A patch of protein surface that mixes exposed leucines with charged side chains and free backbone groups poses a double problem: a binder must cover the greasy parts while giving the polar ones partners as good as the water they lose. The target here, a bacterial acylphosphatase, presents such a patch across its helices and the neighbouring strands and loops.

Target sequence: MEARAEIIVNGLVQGVGFRYFVYREAQSLGLNGFVKNLYTGEVLTVVEGDKALIEELIKKIKIGPMHASVKNCFVNWQETKNEFDDFNIR

Starting nanobody (VHH): QLQLVESGGGLVQAGGSLRLSCTASGSTGNMGWFRQGPGKEREFVAYIPPSGDNLYYADSVKGRFTISRDNAKNTLYLQMNSLKSEDTAVYYCAAKDVIRPGRLVWGKGTRVTVSS

The predicted pose of the binder on its target:
Amino acid sequence: MEARAEIIVNGLVQGVGFRYFVYREAQSLGLNGFVKNLYTGEVLTVVEGDKALIEELIKKIKIGPMHASVKNCFVNWQETKNEFDDFNIR
Amino acid sequence: QLQLVESGGGLVQAGGSLRLSCTASGSTGNMGWFRQGPGKEREFVAYIPPSGDNLYYADSVKGRFTISRDNAKNTLYLQMNSLKSEDTAVYYCAAKDVIRPGRLVWGKGTRVTVSS
């Protein structure tokens, strides 16, 4: 089932390689979308693809890369808009 | 158009093993296995990128199932060990088309029945 998720994490999540970590995991899972730093210090991931594979990405995001400390992970599920054909760092 | 054909399903005793195969009609990106049990929604089982690195497994199958692929044969495998009645399902192969990246392409499925 195709879905879309907007995922926001807070904590020690910027300046620790978080965006590259998400990019690599999304590529390995064949998911499309983007990841970006927010000015609030959070990291936003917007992703489309199979819902179960997005759930696997969320599990990885909650862990984060070695030097990150994810405090909270907020997920907003949506219907897919099919607006992405790759996954990028923004 | 990429096509996927699963094989290897059948009847097996609990505790037994079974190996599923999925042959693709051409080169594939990411590939994986999903399953749908009686009266249940389709669920994720395992997923593998083209490099074979960074494998993904559902918690319910970790340590019992092994996903692998042979890119030269365009073939995906699922080795299922220590089978349980809960593993009874139709197993579907899914893959990304390298020419038309987008939604997953799905096979028609192969039935696995685990008897006690």

Residues are numbered sequentially along each chain, not by an antibody scheme. Every structure below, and every verdict on binding, comes from computation rather than measurement. Each design makes replacements in the incumbent, the best binder so far, and is compared with it.

## Design 1: N30W, R103K, L104T

Problem: The binder's Asn30 hydrogen-bonds to the backbone of target Gln27, while its Arg103 and Leu104 rest against target Glu2 and Asp50, respectively. What do N30W, R103K and L104T do together?

Solution: Computed binding goes down sharply, and no reliable pose emerges. The bulky tryptophan may not fit, but the three effects cannot be separated.

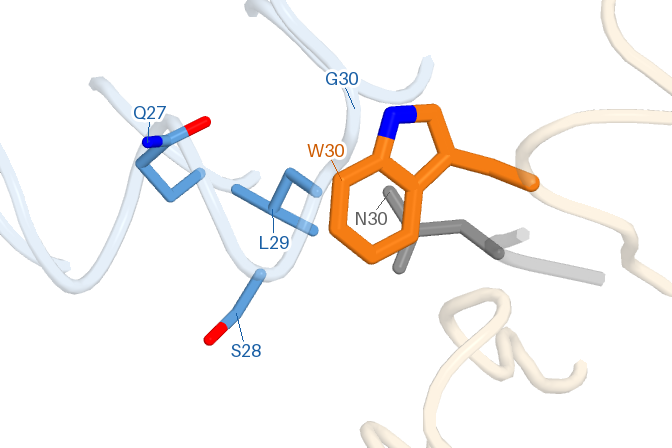
N30W beside target Gln27 to Gly30, with the old side chain gray, the new one orange and target residues blue. Only one of the repeated predictions is pictured each time, with dashes for its possible hydrogen bonds; the text counts only contacts that most of the models share.

## Design 2: Y56D

Problem: Binder Tyr56 hydrogen-bonds to target Glu25 and lies against Ser28, Leu29 and Lys60. How does Y56D fare?

Solution: It sends computed binding far down, leaving the placement uncertain. Aspartate probably cannot reproduce the ring's coverage or the hydroxyl's reach, and it brings negative charge near target Glu25.

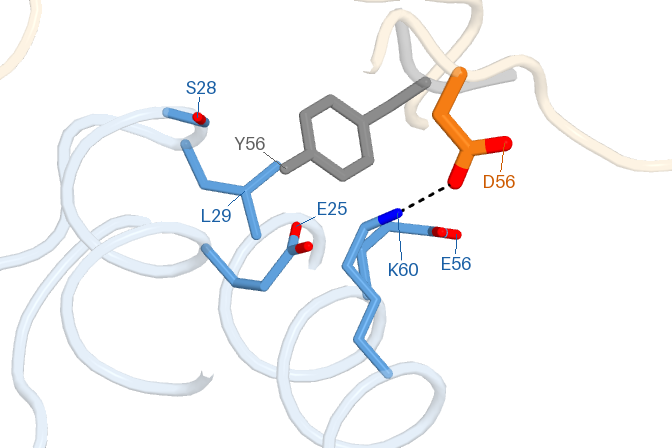
Y56D with target Glu25, Ser28, Leu29, Glu56 and Lys60.

## Design 3: R103G

Problem: Binder Arg103 leans on target Glu2. What happens when R103G removes the side chain?

Solution: Computed binding goes down steeply, with no dependable pose. That modest contact hardly explains so large an effect; a change in loop shape may contribute.

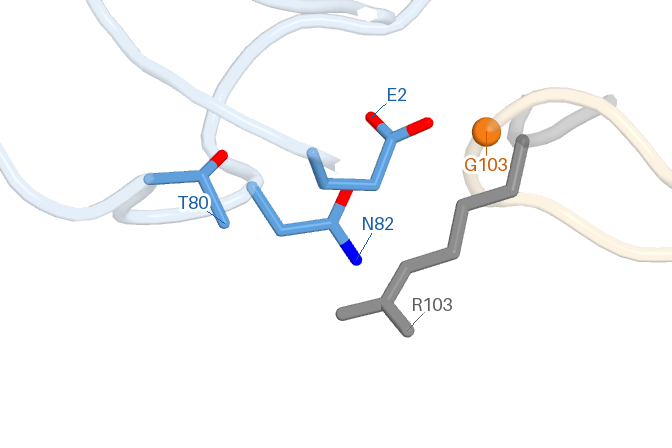
R103G near target Glu2, Thr80 and Asn82.

## Design 4: N30Q, P49Y, R103Y

Problem: Binder Asn30 bonds to the target's Gln27 backbone, Pro49 touches target Ser28, and Arg103 touches target Glu2. What follows from N30Q, P49Y and R103Y?

Solution: Down goes computed binding, by a wide margin, and the complex cannot be modelled with confidence. Crowding by the new rings is possible, but no single replacement can be blamed.

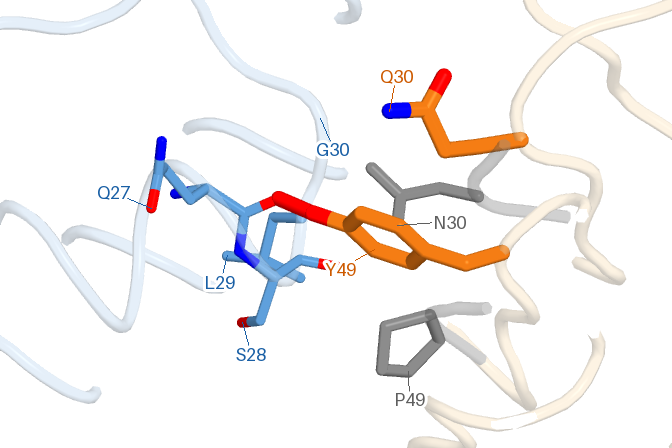
N30Q and P49Y with target Gln27 to Gly30.

## Design 5: N54S, Y56H, K96I

Problem: Binder Asn54 hydrogen-bonds to target Glu25 and Ser28, Tyr56 to target Glu25, and Lys96 to the target's Gly30 backbone. Where do N54S, Y56H and K96I lead?

Solution: Computed binding goes far down, without a trustworthy pose. Several hydrogen bonds are probably lost together, since serine and histidine are shorter and isoleucine's side chain cannot form one.

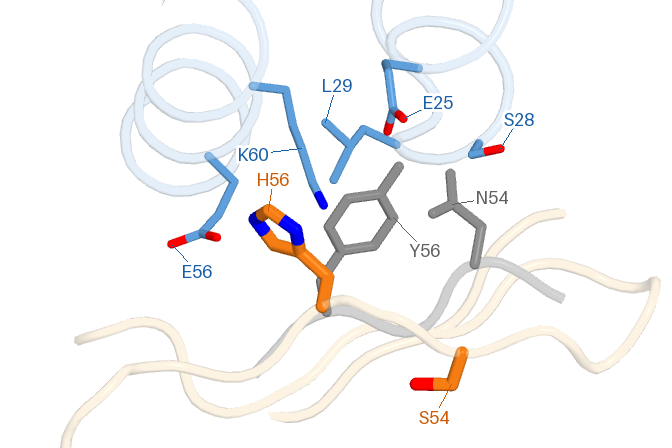
Y56H and N54S, laid onto the earlier design's pose, with target Glu25, Ser28, Leu29 and Lys60.

## Design 6: R103H

Problem: R103H puts a compact, mostly neutral ring in place of the arginine that meets target Glu2. What is the effect?

Solution: Computed binding goes down heavily and the pose is unresolved. The starting binder appears to depend on arginine here, perhaps for reach or charge, and it remains the incumbent.

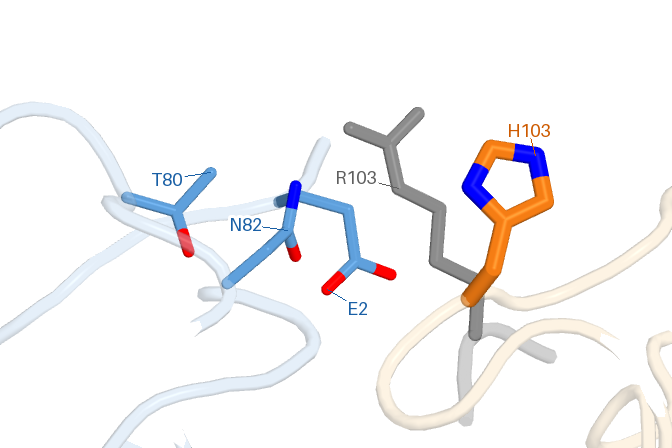
R103H near target Glu2, Thr80 and Asn82.

## Design 7: N30P, G102N

Problem: Binder Asn30 bonds to the target's Gln27 backbone, while binder Gly102 has no lasting contact. What comes of N30P with G102N?

Solution: Computed binding goes up greatly, and both replacements enter the incumbent. Pro30 lies against target Ser28, Leu29 and Gly30, and Asn102 meets target Asn82. The binder's Lys96 and Pro101 backbone gain hydrogen bonds to target Asn32, and Pro101 settles on target Asp85, while Arg103 loses its packing with target Glu2. Adding proline and removing glycine both restrict the backbone, which may hold the loops in a fitting shape; neither is tested alone.

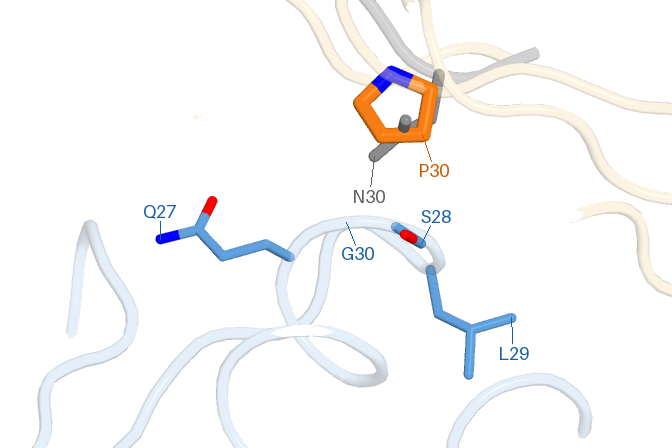
N30P beside target Gln27, Ser28, Leu29 and Gly30.

## Design 8: D53N

Problem: Binder Asp53 only grazes target Arg24. D53N keeps its shape and removes its charge. Which way does the prediction move?

Solution: Computed binding goes down. Asn53 has no stable target contact, suggesting that the acid attracts the arginine even without close packing.

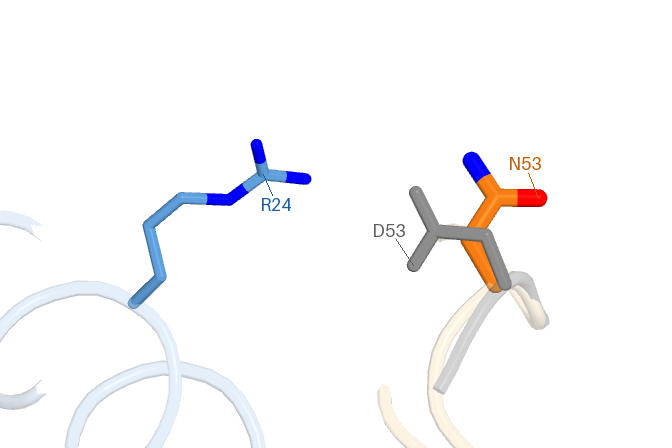
D53N with target Arg24.

## Design 9: L104W

Problem: Binder Leu104 sits against target Asp50. What does the larger hydrophobic side chain of L104W do?

Solution: It takes computed binding a long way down, and no clear pose remains. The space may be too tight for an indole ring.

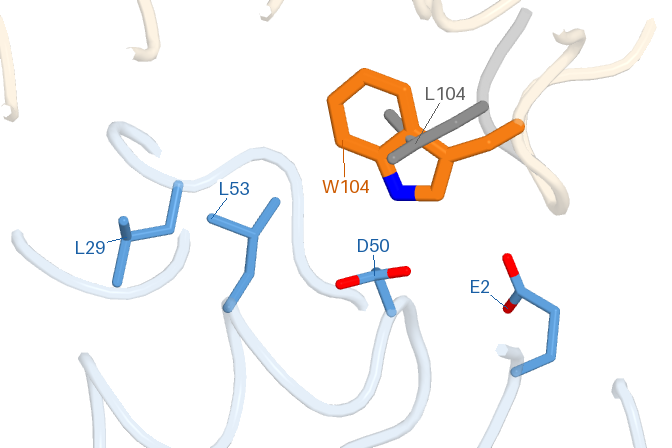
L104W with target Glu2, Leu29, Asp50 and Leu53.

## Design 10: P49S, N102P

Problem: Binder Pro49 touches target Ser28, and Asn102 touches target Asn82. How do P49S and N102P compare?

Solution: Computed binding goes down sharply. Ser49 still meets target Ser28, while Pro102 contacts target Asp85 instead. Binder Pro101 loses its hold on target Asn32 and Asp85, and Asn54 its bond to target Glu25. Consecutive prolines may distort the loop, though P49S could also contribute.

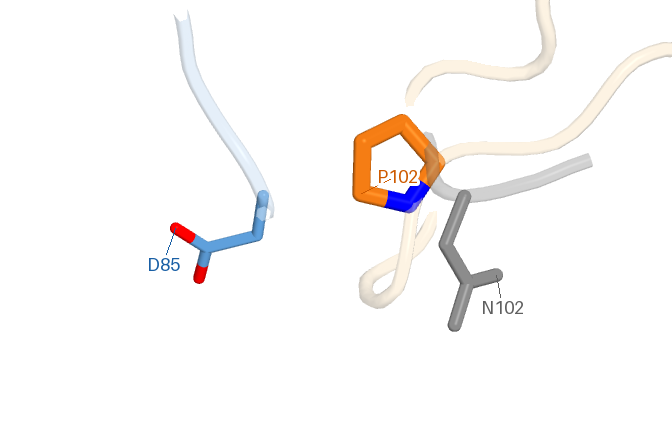
N102P with target Asp85, the old binder laid onto the new pose.

## Design 11: P30V, Y56Q, P101Y

Problem: Binder Pro30 covers target Ser28 to Gly30, Tyr56 bonds to target Glu25, and Pro101 engages target Asn32 and Asp85. What results from P30V, Y56Q and P101Y?

Solution: Computed binding goes far down, with no convincing placement. Losing two rigid prolines and an aromatic ring plausibly costs both shape and packing, in unknown shares.

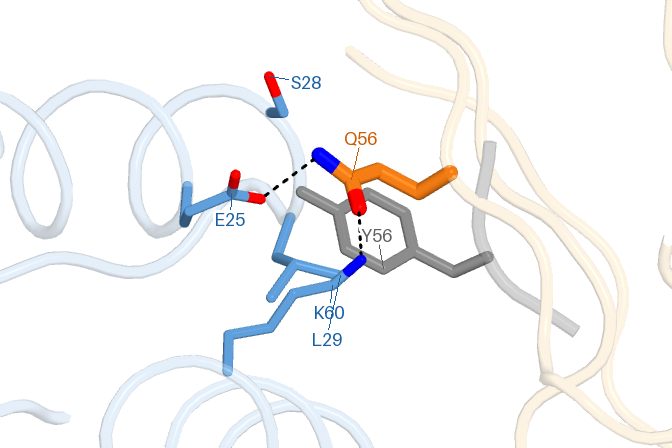
Y56Q with target Glu25, Ser28, Leu29 and Lys60.

## Design 12: Y47M, P49T, Y56T

Problem: Binder Tyr47 covers target Leu29 and Leu53, Pro49 meets target Ser28, and Tyr56 spans target Glu25, Ser28, Leu29 and Lys60. What do Y47M, P49T and Y56T change?

Solution: They bring computed binding down. Met47 and Thr49 keep their predecessors' partners, but Thr56 retains only target Leu29 and Lys60. Binder Asp59 gains a salt bridge to target Lys59, while binder Pro30, Asn54 and Leu104 lose contacts with target Leu29, Glu25 and Asp50, respectively. The lost hydrogen bonds to Glu25 are a likely cost.

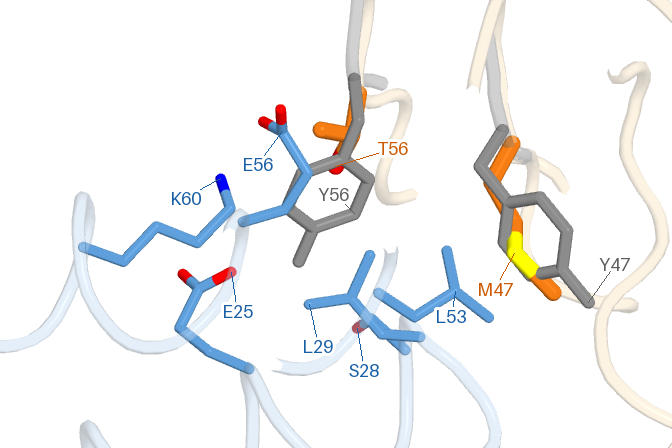
Y56T and Y47M with target Glu25, Ser28, Leu29, Leu53 and Lys60.

## Design 13: Y56I

Problem: Binder Tyr56 both covers target Leu29 and bonds to target Glu25. How does the purely hydrophobic Y56I perform?

Solution: Computed binding goes down steeply, and the pose is indeterminate. Hydrophobicity alone seems a poor substitute for a flat ring tipped with a hydroxyl.

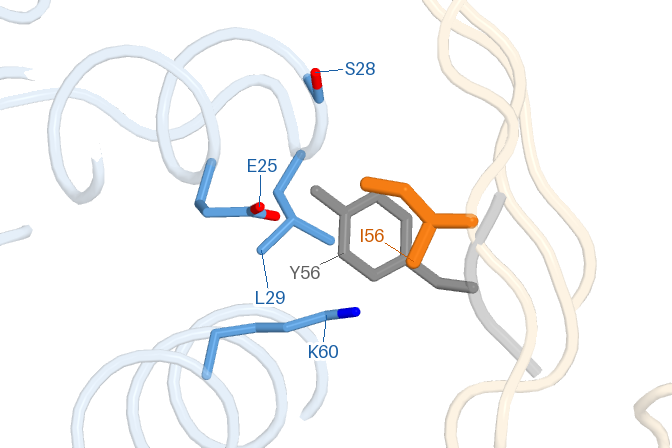
Y56I with target Glu25, Ser28, Leu29 and Lys60.

## Design 14: N54R

Problem: Binder Asn54 hydrogen-bonds to target Glu25 and touches target Ser28. What does the long, positive side chain of N54R bring?

Solution: Computed binding goes up, and Arg54 joins the incumbent. It lies against target Glu25 and forms a salt bridge with it, while binder Asn102 gains a hydrogen bond to target Asn82. These gains apparently outweigh the nearby positive charge of target Lys60.

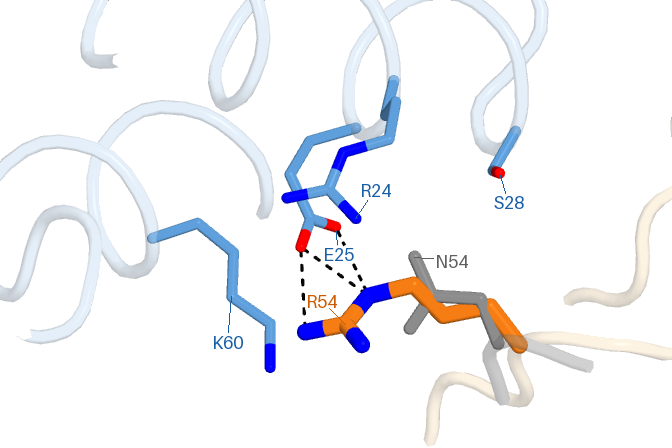
N54R with target Arg24, Glu25, Ser28 and Lys60.

## Design 15: P30S, R54K

Problem: Binder Pro30 covers target Ser28 to Gly30, and Arg54 pairs with target Glu25. What happens with P30S and R54K?

Solution: The pair moves computed binding down. Lys54 keeps the salt bridge, whereas Ser30 only skims the surface that proline covered. Lost packing is the more visible explanation, although lysine may share responsibility.

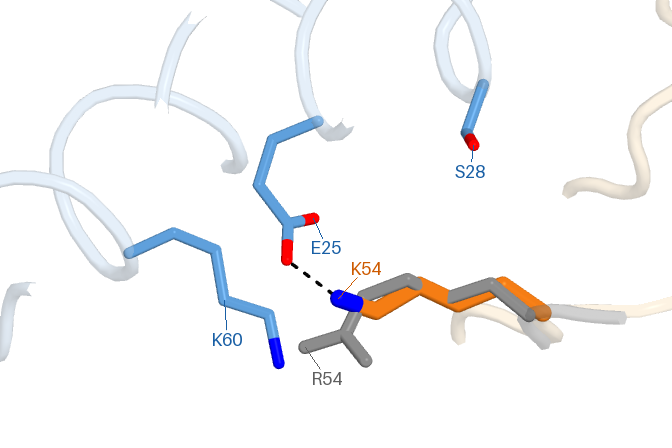
R54K with target Glu25, Ser28 and Lys60.

## Design 16: D53I, Y56F, L104T

Problem: Binder Asp53 brushes target Ser28, Tyr56 bonds to target Glu25, and Leu104 meets target Asp50. How do D53I, Y56F and L104T fare?

Solution: Computed binding goes down heavily, with no reliable pose. Phenylalanine keeps the ring without the hydroxyl, which may matter, but the other replacements prevent a clean test.

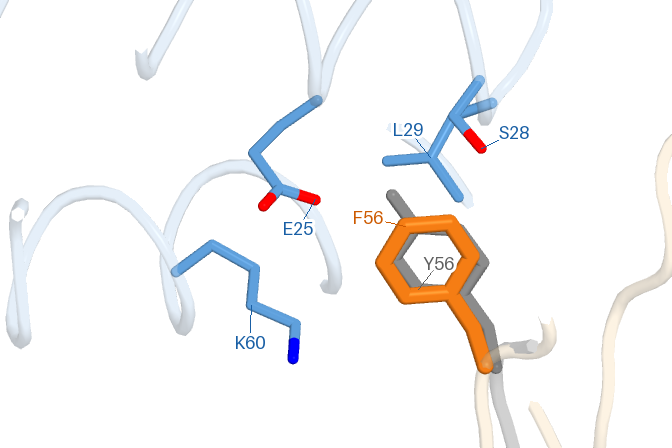
Y56F with target Glu25, Ser28, Leu29 and Lys60.

## Design 17: D53E, Y56N, R103L

Problem: Binder Asp53 grazes target Ser28, Arg103 grazes target Glu2 and Asn82, and Tyr56 holds target Glu25 and its neighbours. What follows D53E, Y56N and R103L?

Solution: Computed binding ends far down, and the placement is unclear. Tyrosine's removal is a likely cause, given Designs 2 and 13, but is not isolated here.

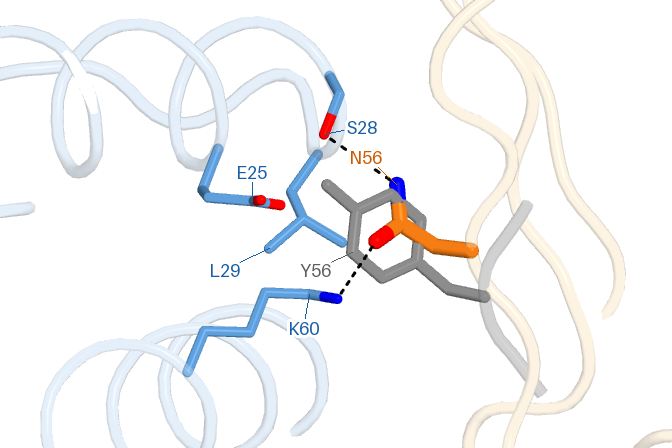
Y56N with target Glu25, Ser28, Leu29 and Lys60.

## Design 18: P49T, D53Q, K96T

Problem: Binder Pro49 rests on target Ser28, which Asp53 lightly touches, and Lys96 bonds to the target's Gly30 backbone and Asn32. What do P49T, D53Q and K96T do?

Solution: Computed binding goes down. Thr49 keeps its contact, Gln53 has no steady partner, and Thr96 scarcely reaches target Gly30. Binder Arg54 trades packing on target Glu25 for a bond to target Ser28, while Tyr56 gains packing on that glutamate. Lysine's missing hydrogen bonds and the lost charge at binder position 53 may both contribute.

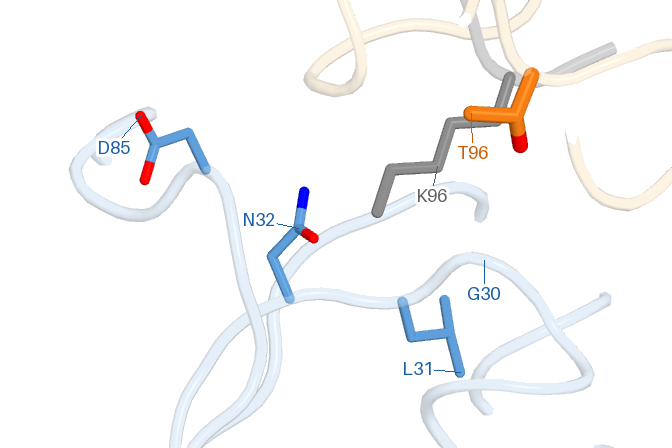
K96T with target Gly30, Leu31, Asn32 and Asp85.

## Design 19: G29L, V98L, R103G

Problem: Binder Gly29 and Val98 have no lasting target contact, and Arg103 only brushes target Glu2 and Asn82. What comes of G29L, V98L and R103G?

Solution: Computed binding goes up, and all three are kept. Neither leucine steadily contacts the target, and Gly103 hardly reaches target Glu2. Elsewhere, binder Arg100 and Asp59 gain salt bridges to target Glu2 and Lys59, respectively, and Tyr56 adds packing on target Glu25. Binder Pro30 leaves target Ser28 and Leu29, and binder Phe34 leaves target Asp50.

The benefit looks indirect, perhaps a loop rearrangement, and cannot be assigned to one replacement. R103G alone sends computed binding far down in Design 3, so its effect seems to depend on the surrounding sequence.

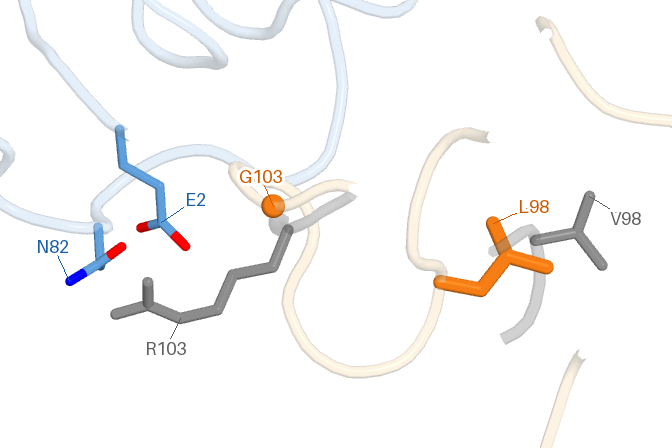
R103G and V98L with target Glu2 and Asn82.

## What this target wants

Design 19 is the best overall, with computed binding far above the start and a confidently predicted interface. It carries G29L, N30P, N54R, V98L, G102N and R103G.

Final sequence: QLQLVESGGGLVQAGGSLRLSCTASGSTLPMGWFRQGPGKEREFVAYIPPSGDRLYYADSVKGRFTISRDNAKNTLYLQMNSLKSEDTAVYYCAAKDLIRPNGLVWGKGTRVTVSS

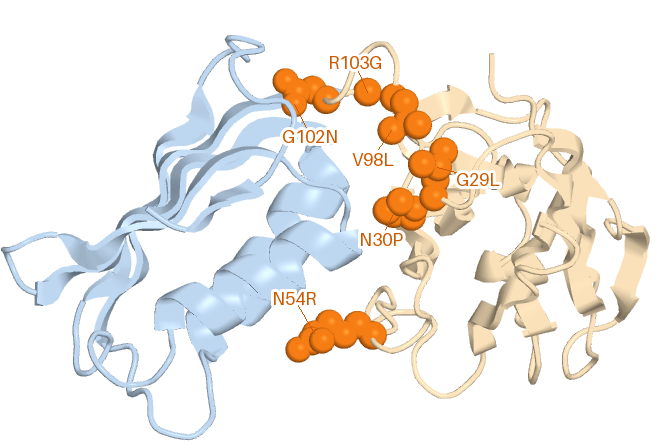
The whole final complex, with the target pale blue, the binder pale orange and side chains that differ from the start as orange spheres.

On the target's helices, the predictions favor tyrosine at binder position 56, bonding to target Glu25 while covering Ser28, Leu29 and Lys60. Every design that replaces it fares worse. Binder Phe34, Phe44, Tyr47 and Leu104 give hydrophobic cover to target Leu53, although the phenylalanines are never varied. Compact prolines at binder positions 30 and 49 meet target Gly30 and Ser28.

Around this core, the predictions favor complementary charges: binder Asp53, Arg54, Asp59 and Arg100 pair with target Arg24, Glu25, Lys59 and Glu2, respectively. They also favor well-placed hydrogen-bonding groups. The binder's long Lys96 reaches the target's Gly30 backbone and Asn32, its Pro101 backbone bonds to the same asparagine, and its Asn102 bonds to target Asn32, Glu48, Thr80 and Asn82.

In the binder, the predictions argue against neutralizing Asp53 or putting tryptophan at position 104. Less certainly, because the replacements come in groups, they disfavor shortening Lys96, removing the interface prolines or placing proline at position 102.